The target is UPF0386 protein Smed_0945 from Sinorhizobium medicae: MDISRAEQRILHHLAQGGRIEITREGKTITEIRCFTRDGWVYPGVDLELFRKLKRKRAIRSSAGKPYRITERGVRSELNNR

The starting design is an 88-residue minibinder: MSFSEEERRVAEEAVRKLKKLLRERASADTVAESLKEIIKALKRLDDKFLRNEGSFLQQVLKHIKKKGKVPRSPLKFVIHELEFALSE

The predicted pose of the binder on its target:
């Protein structure tokens, strides 16, 4: 899987235990927050980046829980070094 | 996208300063003053990643001002993020 430098940097962060939380109004995403393992807010994830990572199956969520890196995402981060 | 010479220099200096602050267990006031300068240097750069690191450090600076204590984990996080980007 080809990933951009921006994507690789975010995947590196998520592999450290980070997560992405989204806020919706209806079907529209109104806010995206990326958290470090310890709960600090990282401002580097916008909607375009989030959608790209989701489309590439590098992150996932189940039942409205925070998005976390997948095994596919971890492999992509390591292979694109 | 590769860092410019100035961007690399600023990022390397930020790493050096942050490592020194942690190694010396600098006071909250000393860390706050250093963070102000690091943030200013990062946020004037063209590179979005470096500006975002500056914004993250602003959150840490705000915490230090409110609590009077230096949280070590977010400073280590920034060091690791900058080193990862510099190794590209």
């Amino acid at each position: 899987m080809d990933i951009s430098r921006a994507e690789q940097r975010i995947l590196h962060h998520l592999a450290q235990g980070g997560r992405i939380e989204i806020t919706r109004e209806g079907k529209t995403i109104t806010e995206i927050r990326c958290f470090t393992r310890d709960g600090w807010v990282y401002p580097g994830v916008d909607l375009e980046l989030f959608r790209k990572l989701k489309r590439k199956r590098a992150i996932r969520s189940s039942a409205g829980k925070p998005y976390r890196i997948t095994e596919r995402g971890v492999r992509s981060e390591l292979n694109n070094r | 996208m590769s860092f410019s010479e100035e961007e690399r220099r600023v990022a390397e200096e930020a790493v050096r300063k942050l490592k020194k602050l942690l190694r010396e267990r600098a006071s909250a006031d000393t860390v706050a003053e250093s963070l102000k300068e690091i943030i200013k240097a990062l946020k004037r750069l063209d590179d979005k990643f470096l500006r975002n690191e500056g914004s993250f450090l602003q959150q840490v600076l705000k915490h230090i001002k409110k609590k009077g204590k230096v949280p070590r984990s977010p400073l280590k996080f920034v060091i690791h993020e900058l080193e990862f980007a510099l190794s590209e």

The site has two parts. A helical stretch of the target presents Arg5, Gln8, Arg9, His12 and His13, while a loop presents Thr36, Asp38, Trp40, Val41, Tyr42 and Pro43. The binder's third helix lies mainly along the loop, and its fourth reaches across both parts. All structures and binding outcomes here come from computation, not measurement. Each round mutates the incumbent, the best design so far.

Round 1. Does the H63W/P74W variant still hold onto the target as well as before?

Result: No, it is predicted to hold on far less well. The binder's His63, in the third helix, and Pro74, in the fourth, both rest against target Trp40. With two tryptophans in their place, no reliable bound arrangement emerges. Crowding around Trp40 is plausible, but neither mutation can be blamed alone. The starting design remains the incumbent.

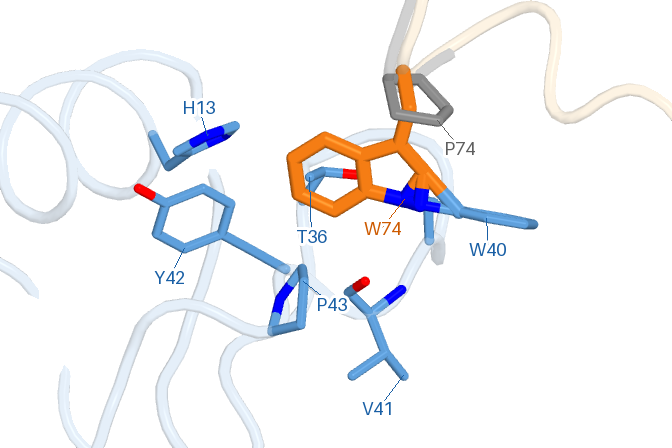
P74W near target Trp40 and Tyr42, with the old binder overlaid on the new pose, the old side chain gray, the new one orange and target residues blue. Throughout, dashed lines are the polar contacts of just the one model drawn; the discussion ignores those that don't recur across predictions.

Round 2. What does M1S/E88Q do to the strength of the complex?

Result: It strengthens the modelled complex. At the binder's tail, Glu88 forms salt bridges with target Arg5 and Arg9. Gln88 instead lies against both and hydrogen-bonds to Gln8 and Arg9, while binder Ala85 also meets Arg9. A neutral amide, able to donate and accept hydrogen bonds, may suit this patch. Binder residue 1 only grazes the target either way. Both mutations are kept.

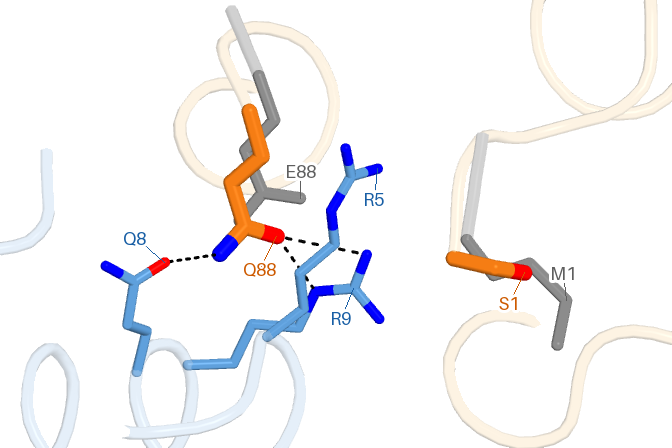
E88Q and M1S with target Arg5, Gln8 and Arg9.

Round 3. Relative to the incumbent, would N52Y/E53I be expected to raise or lower binding?

Result: Neither; predicted binding is about unchanged. In the third helix, Tyr52 extends Asn52's contact with target Pro43 to Tyr42 and Gly44. However, Ile53 loses Glu53's hydrogen bond to target Tyr42 and hardly reaches the ring. Gains and losses may cancel, and the incumbent stays.

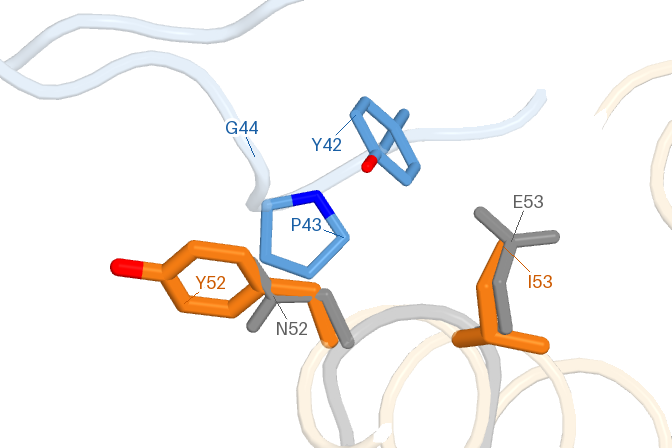
N52Y and E53I beside target Tyr42, Pro43 and Gly44.

Round 4. Is the S2G/E81M variant going to bind the target worse?

Result: No, it is predicted to bind better. Glu81, in the fourth helix, only brushes the target, whereas Met81 settles against its Arg9 and His13. A flexible, nonpolar chain can cover these side chains without the cost of burying a charge, which may explain the gain. Binder residue 2 remains peripheral, but the neighboring Ser1 backbone gains a hydrogen bond to target Arg9, so glycine could contribute too. Both mutations carry forward.

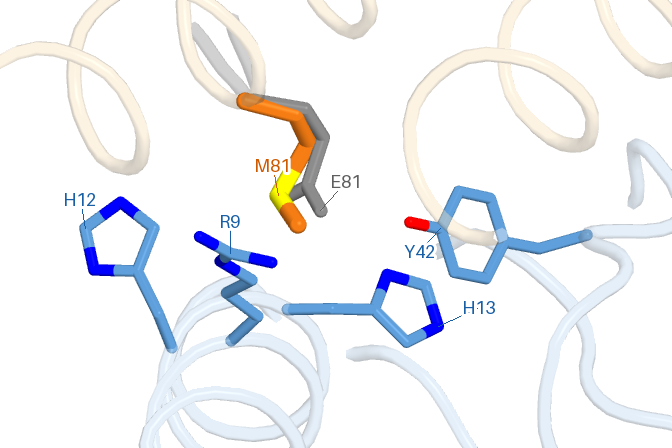
E81M among target Arg9, His12, His13 and Tyr42.

Round 5. What is your verdict on E53M/H80N: a help, a hindrance, or neither?

Result: A help to predicted binding. Binder Met53 gives up glutamate's hydrogen bond to target Tyr42 but still lies against the ring, apparently reaching where the shorter isoleucine hardly does. In the fourth helix, His80 has no consistent partner, while Asn80 hydrogen-bonds to target His12 and Gln16. Either change could be responsible, and both join the incumbent.

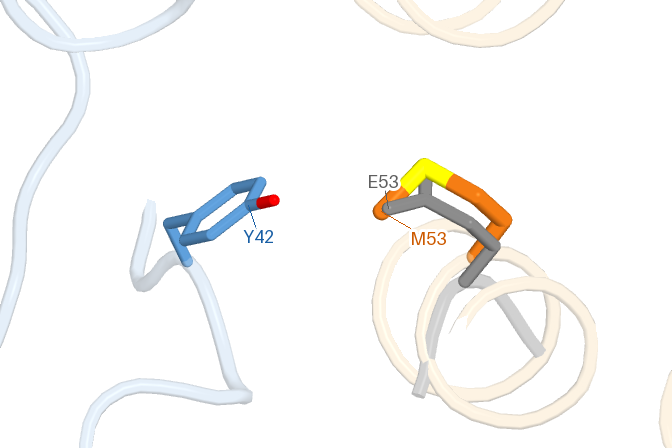
E53M next to target Tyr42.

Round 6. Does H63Y/F77V strengthen binding to the target?

Result: Yes, computed binding is stronger. Binder Tyr63 keeps histidine's contact with target Trp40 and offers it a larger ring. In the fourth helix, Val77 retains Phe77's contacts with target Thr36 and Tyr42 but lets go of His13. The smaller residue may ease the fit, though the contacts alone do not explain the gain. Both mutations are adopted.

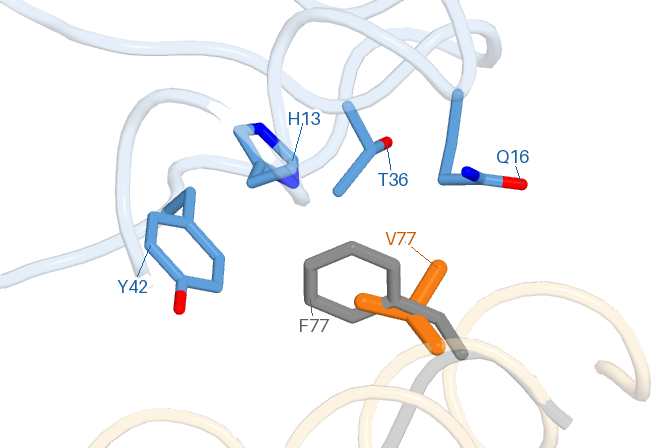
F77V with target His13, Gln16, Thr36 and Tyr42.

Round 7. Does the G2Q/M81W variant hold onto the target as well as the incumbent does?

Result: No, its predicted hold is weaker. Binder Met81 by now touches target Arg9, His12, His13 and Tyr42. Trp81 keeps the last two and adds Thr36, while binder Phe56 loses Thr36 and Tyr42, suggesting that the bulky ring displaces it. Binder Gln2 stays marginal, like glycine, but Ser1 loses its backbone bond to target Arg9. Neither mutation is kept.

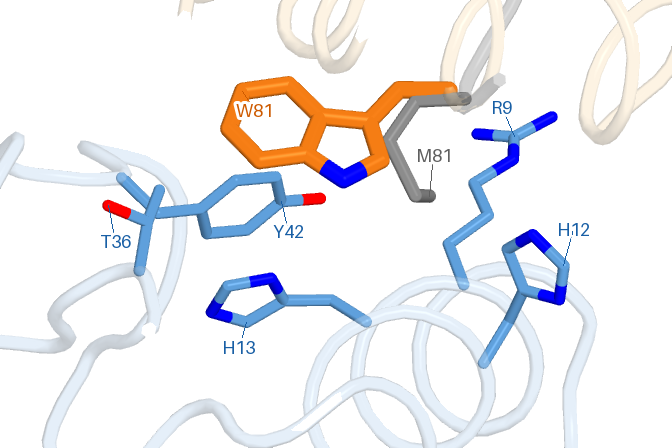
M81W among target Arg9, His12, His13, Thr36 and Tyr42.

Round 8. What does Q59H/S73K do to the strength of the complex?

Result: Nothing notable, by prediction. Gln59, in the third helix, touches target Trp40 and Val41 and hydrogen-bonds to the Val41 backbone; His59 merely skims Trp40. In the fourth helix, Lys73 replaces serine's hydrogen bond to target Asp38 with simple packing. New contacts from binder Ser1 and Phe3 to target Arg5 and Arg9 may compensate. The incumbent stands.

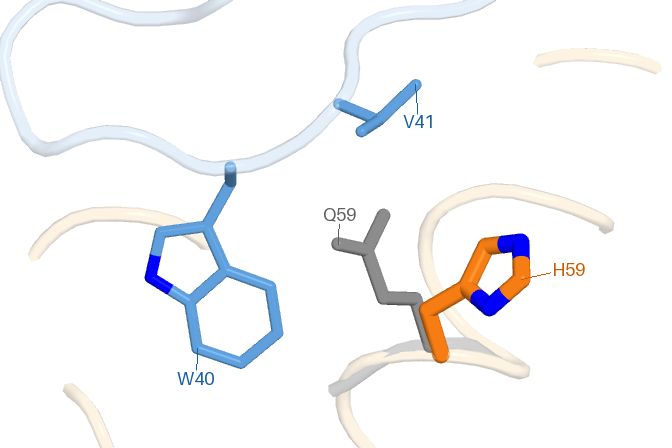
Q59H beside target Trp40 and Val41.

Round 9. Would M81E/F84Y be expected to raise or lower binding?

Result: Lower it, according to the prediction. Binder Glu81 this time forms a salt bridge with target Arg9 and hydrogen bonds to His13 and Tyr42. A helical turn away, Tyr84 gains target Arg5 and a hydrogen bond to Gln8, but loses Phe84's contacts with His12 and Glu77. Binder Ser1 and Phe49 also lose their contacts with Arg9. The new polar bonds may not repay the lost packing and the cost of shedding water. The pair is dropped.

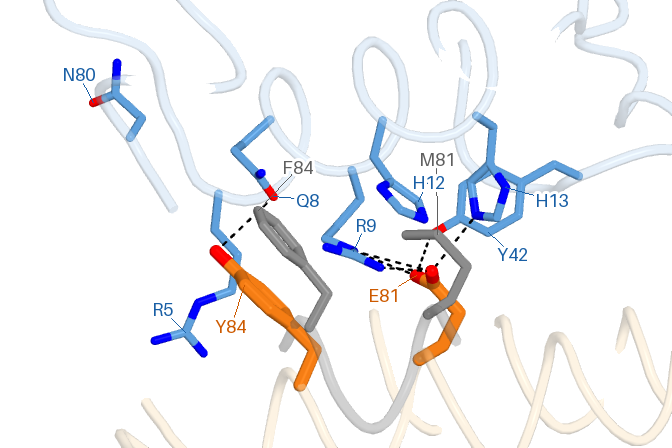
F84Y and M81E with target Arg5, Gln8, Arg9, His12, His13 and Tyr42.

Round 10. Is the Y63W/F84D variant going to bind worse?

Result: No, it is expected to bind about equally. Binder Asp84 trades phenylalanine's broad packing for a hydrogen bond to target Gln8 and a salt bridge with target Arg81. It still touches His12, but sits near the like charge of target Glu77. Binder Trp63 rests on target Trp40 as tyrosine does, which hints that P74W is the more disruptive half of round 1. The incumbent is unchanged.

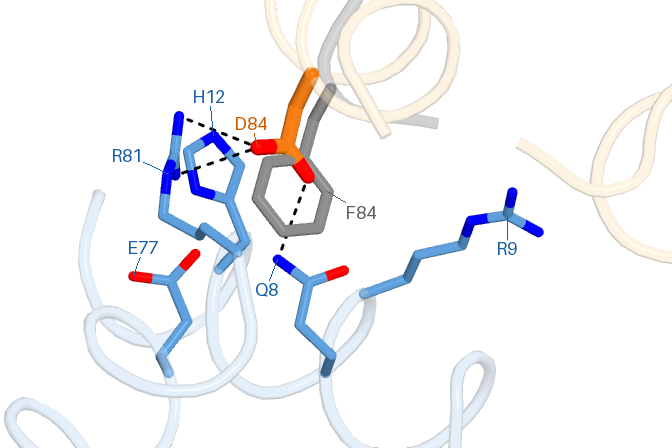
F84D near target Gln8, His12, Glu77 and Arg81.

Round 11. Is P71I/A85E a help, a hindrance, or neither?

Result: A hindrance to modelled binding. In the binder's loop, Ile71 preserves proline's contact with target Trp40. In the fourth helix, Glu85 keeps alanine's packing and adds salt bridges to target Arg5 and Arg9, but binder Ser1 and Gln88 lose contacts on that patch. Glutamate may compete with its neighbors, or removing proline may loosen the loop. Both mutations are discarded.

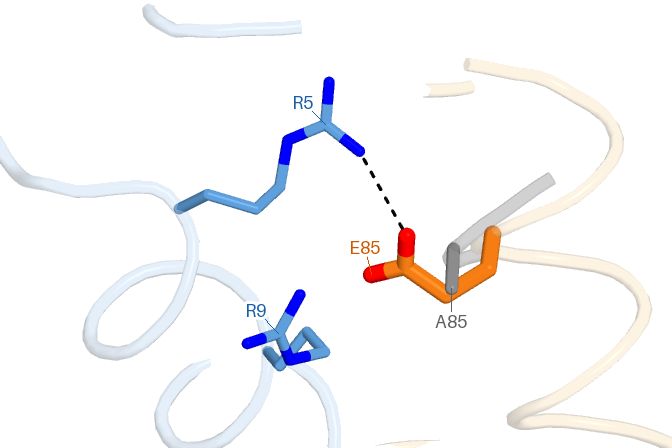
A85E beside target Arg5 and Arg9.

Round 12. Does F56Y/V60I strengthen binding?

Result: No, predicted binding gets weaker. Both third-helix positions keep their target partners: Thr36 and Trp40 through Pro43 for residue 56, and Trp40 for residue 60. Yet binder Val77 loses touch with target Thr36 and Tyr42. Even an added hydroxyl and methyl group may be enough to shift a snug interface. The incumbent stays.

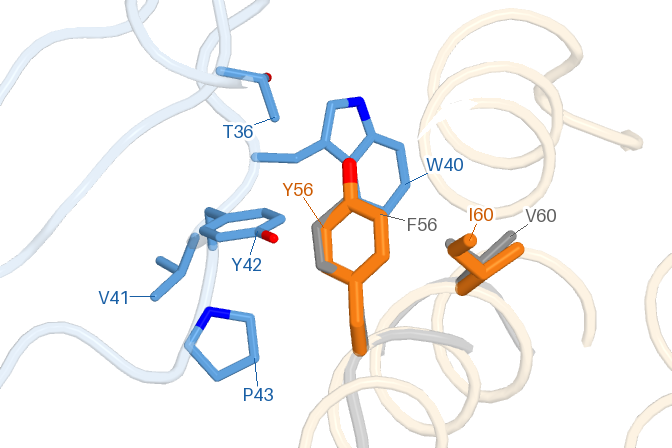
F56Y and V60I with target Thr36, Trp40, Val41, Tyr42 and Pro43.

Round 13. Does the Q59W/A85Y variant still hold on as well as before?

Result: No, its computed hold is far weaker. Binder Trp59 forfeits glutamine's bond to the target Val41 backbone and scarcely meets Trp40. Binder Tyr85 touches target Arg9, as alanine already does, while binder Phe56 loses target Thr36 and Val41. Since round 8 tolerates losing Gln59, added bulk at one or both positions seems the likelier cause. Neither mutation survives.

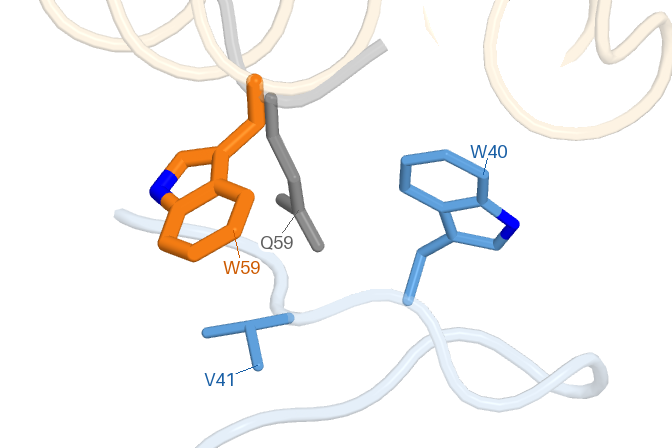
Q59W next to target Trp40 and Val41.

Round 14. What does N52D/M81V do to the strength of the complex?

Result: Its predicted strength hardly changes. Binder Asp52 touches target Pro43 just as asparagine does. Binder Val81 keeps only Tyr42 of methionine's four target partners, but binder Phe3, Met53 and Asn80 add packing against Arg9, Pro43 and His12, respectively, perhaps making up the difference. The incumbent is retained.

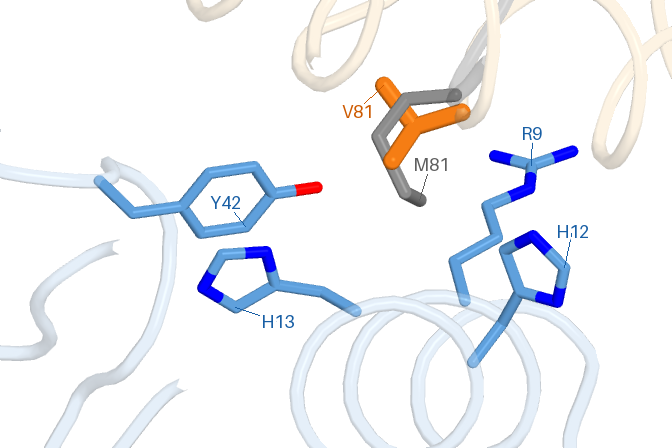
M81V among target Arg9, His12, His13 and Tyr42.

Round 15. Would Y63L/N80L be expected to raise or lower binding?

Result: Neither; modelled binding stays about level. Binder Leu63 still contacts target Trp40, so an aromatic ring seems optional there. Binder Leu80 exchanges asparagine's hydrogen bond to target His12 for packing against His12 and Gln16, possibly an even trade. The mutations are not carried forward.

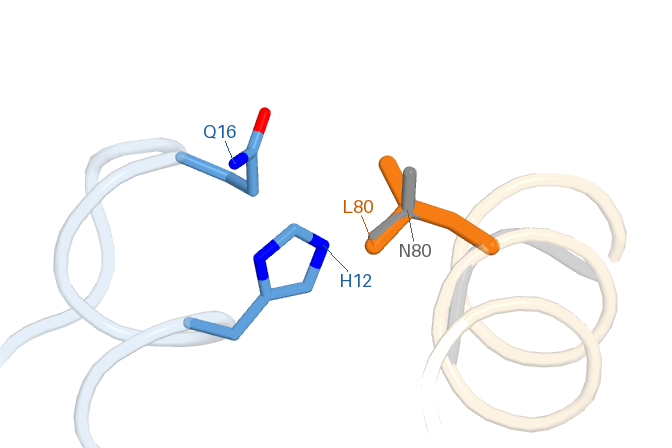
N80L beside target His12 and Gln16.

The best design overall comes from round 6. It carries M1S/S2G/E53M/H63Y/F77V/H80N/E81M/E88Q and is predicted to bind far better than the start.

Its sequence is: SGFSEEERRVAEEAVRKLKKLLRERASADTVAESLKEIIKALKRLDDKFLRNMGSFLQQVLKYIKKKGKVPRSPLKVVINMLEFALSQ

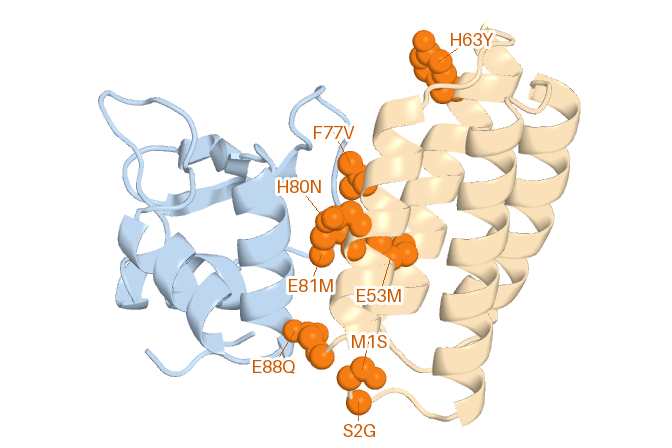
The whole final complex, with the target pale blue, the binder pale orange and side chains that differ from the start as orange spheres.

Against the target's loop, the predictions favor a close-fitting, largely nonpolar surface. Binder Phe56 spans the loop, Met53 and Val77 meet target Tyr42, and binder Val60, Tyr63, Pro71 and Pro74 surround target Trp40. Position 63 appears to accept tyrosine, tryptophan or leucine. Binder Gln59 and Ser73 add hydrogen bonds that seem replaceable.

Against the target's helical stretch, they favor uncharged partners despite its arginines: methionine or valine at binder position 81, phenylalanine at 84, a small residue at 85 and glutamine at 88, with Ser1 and Gly2 alongside. Position 80 takes asparagine or leucine, and aspartate at 84 appears to be a tolerated exception.

Because the mutations come in pairs, each single-position preference is an inference. With that caution, the predictions favor avoiding tryptophan at binder positions 59, 74 and 81, extra bulk at 56, 60 and 85, and glutamate at 81 or 85, where new salt bridges come with the loss of existing contacts.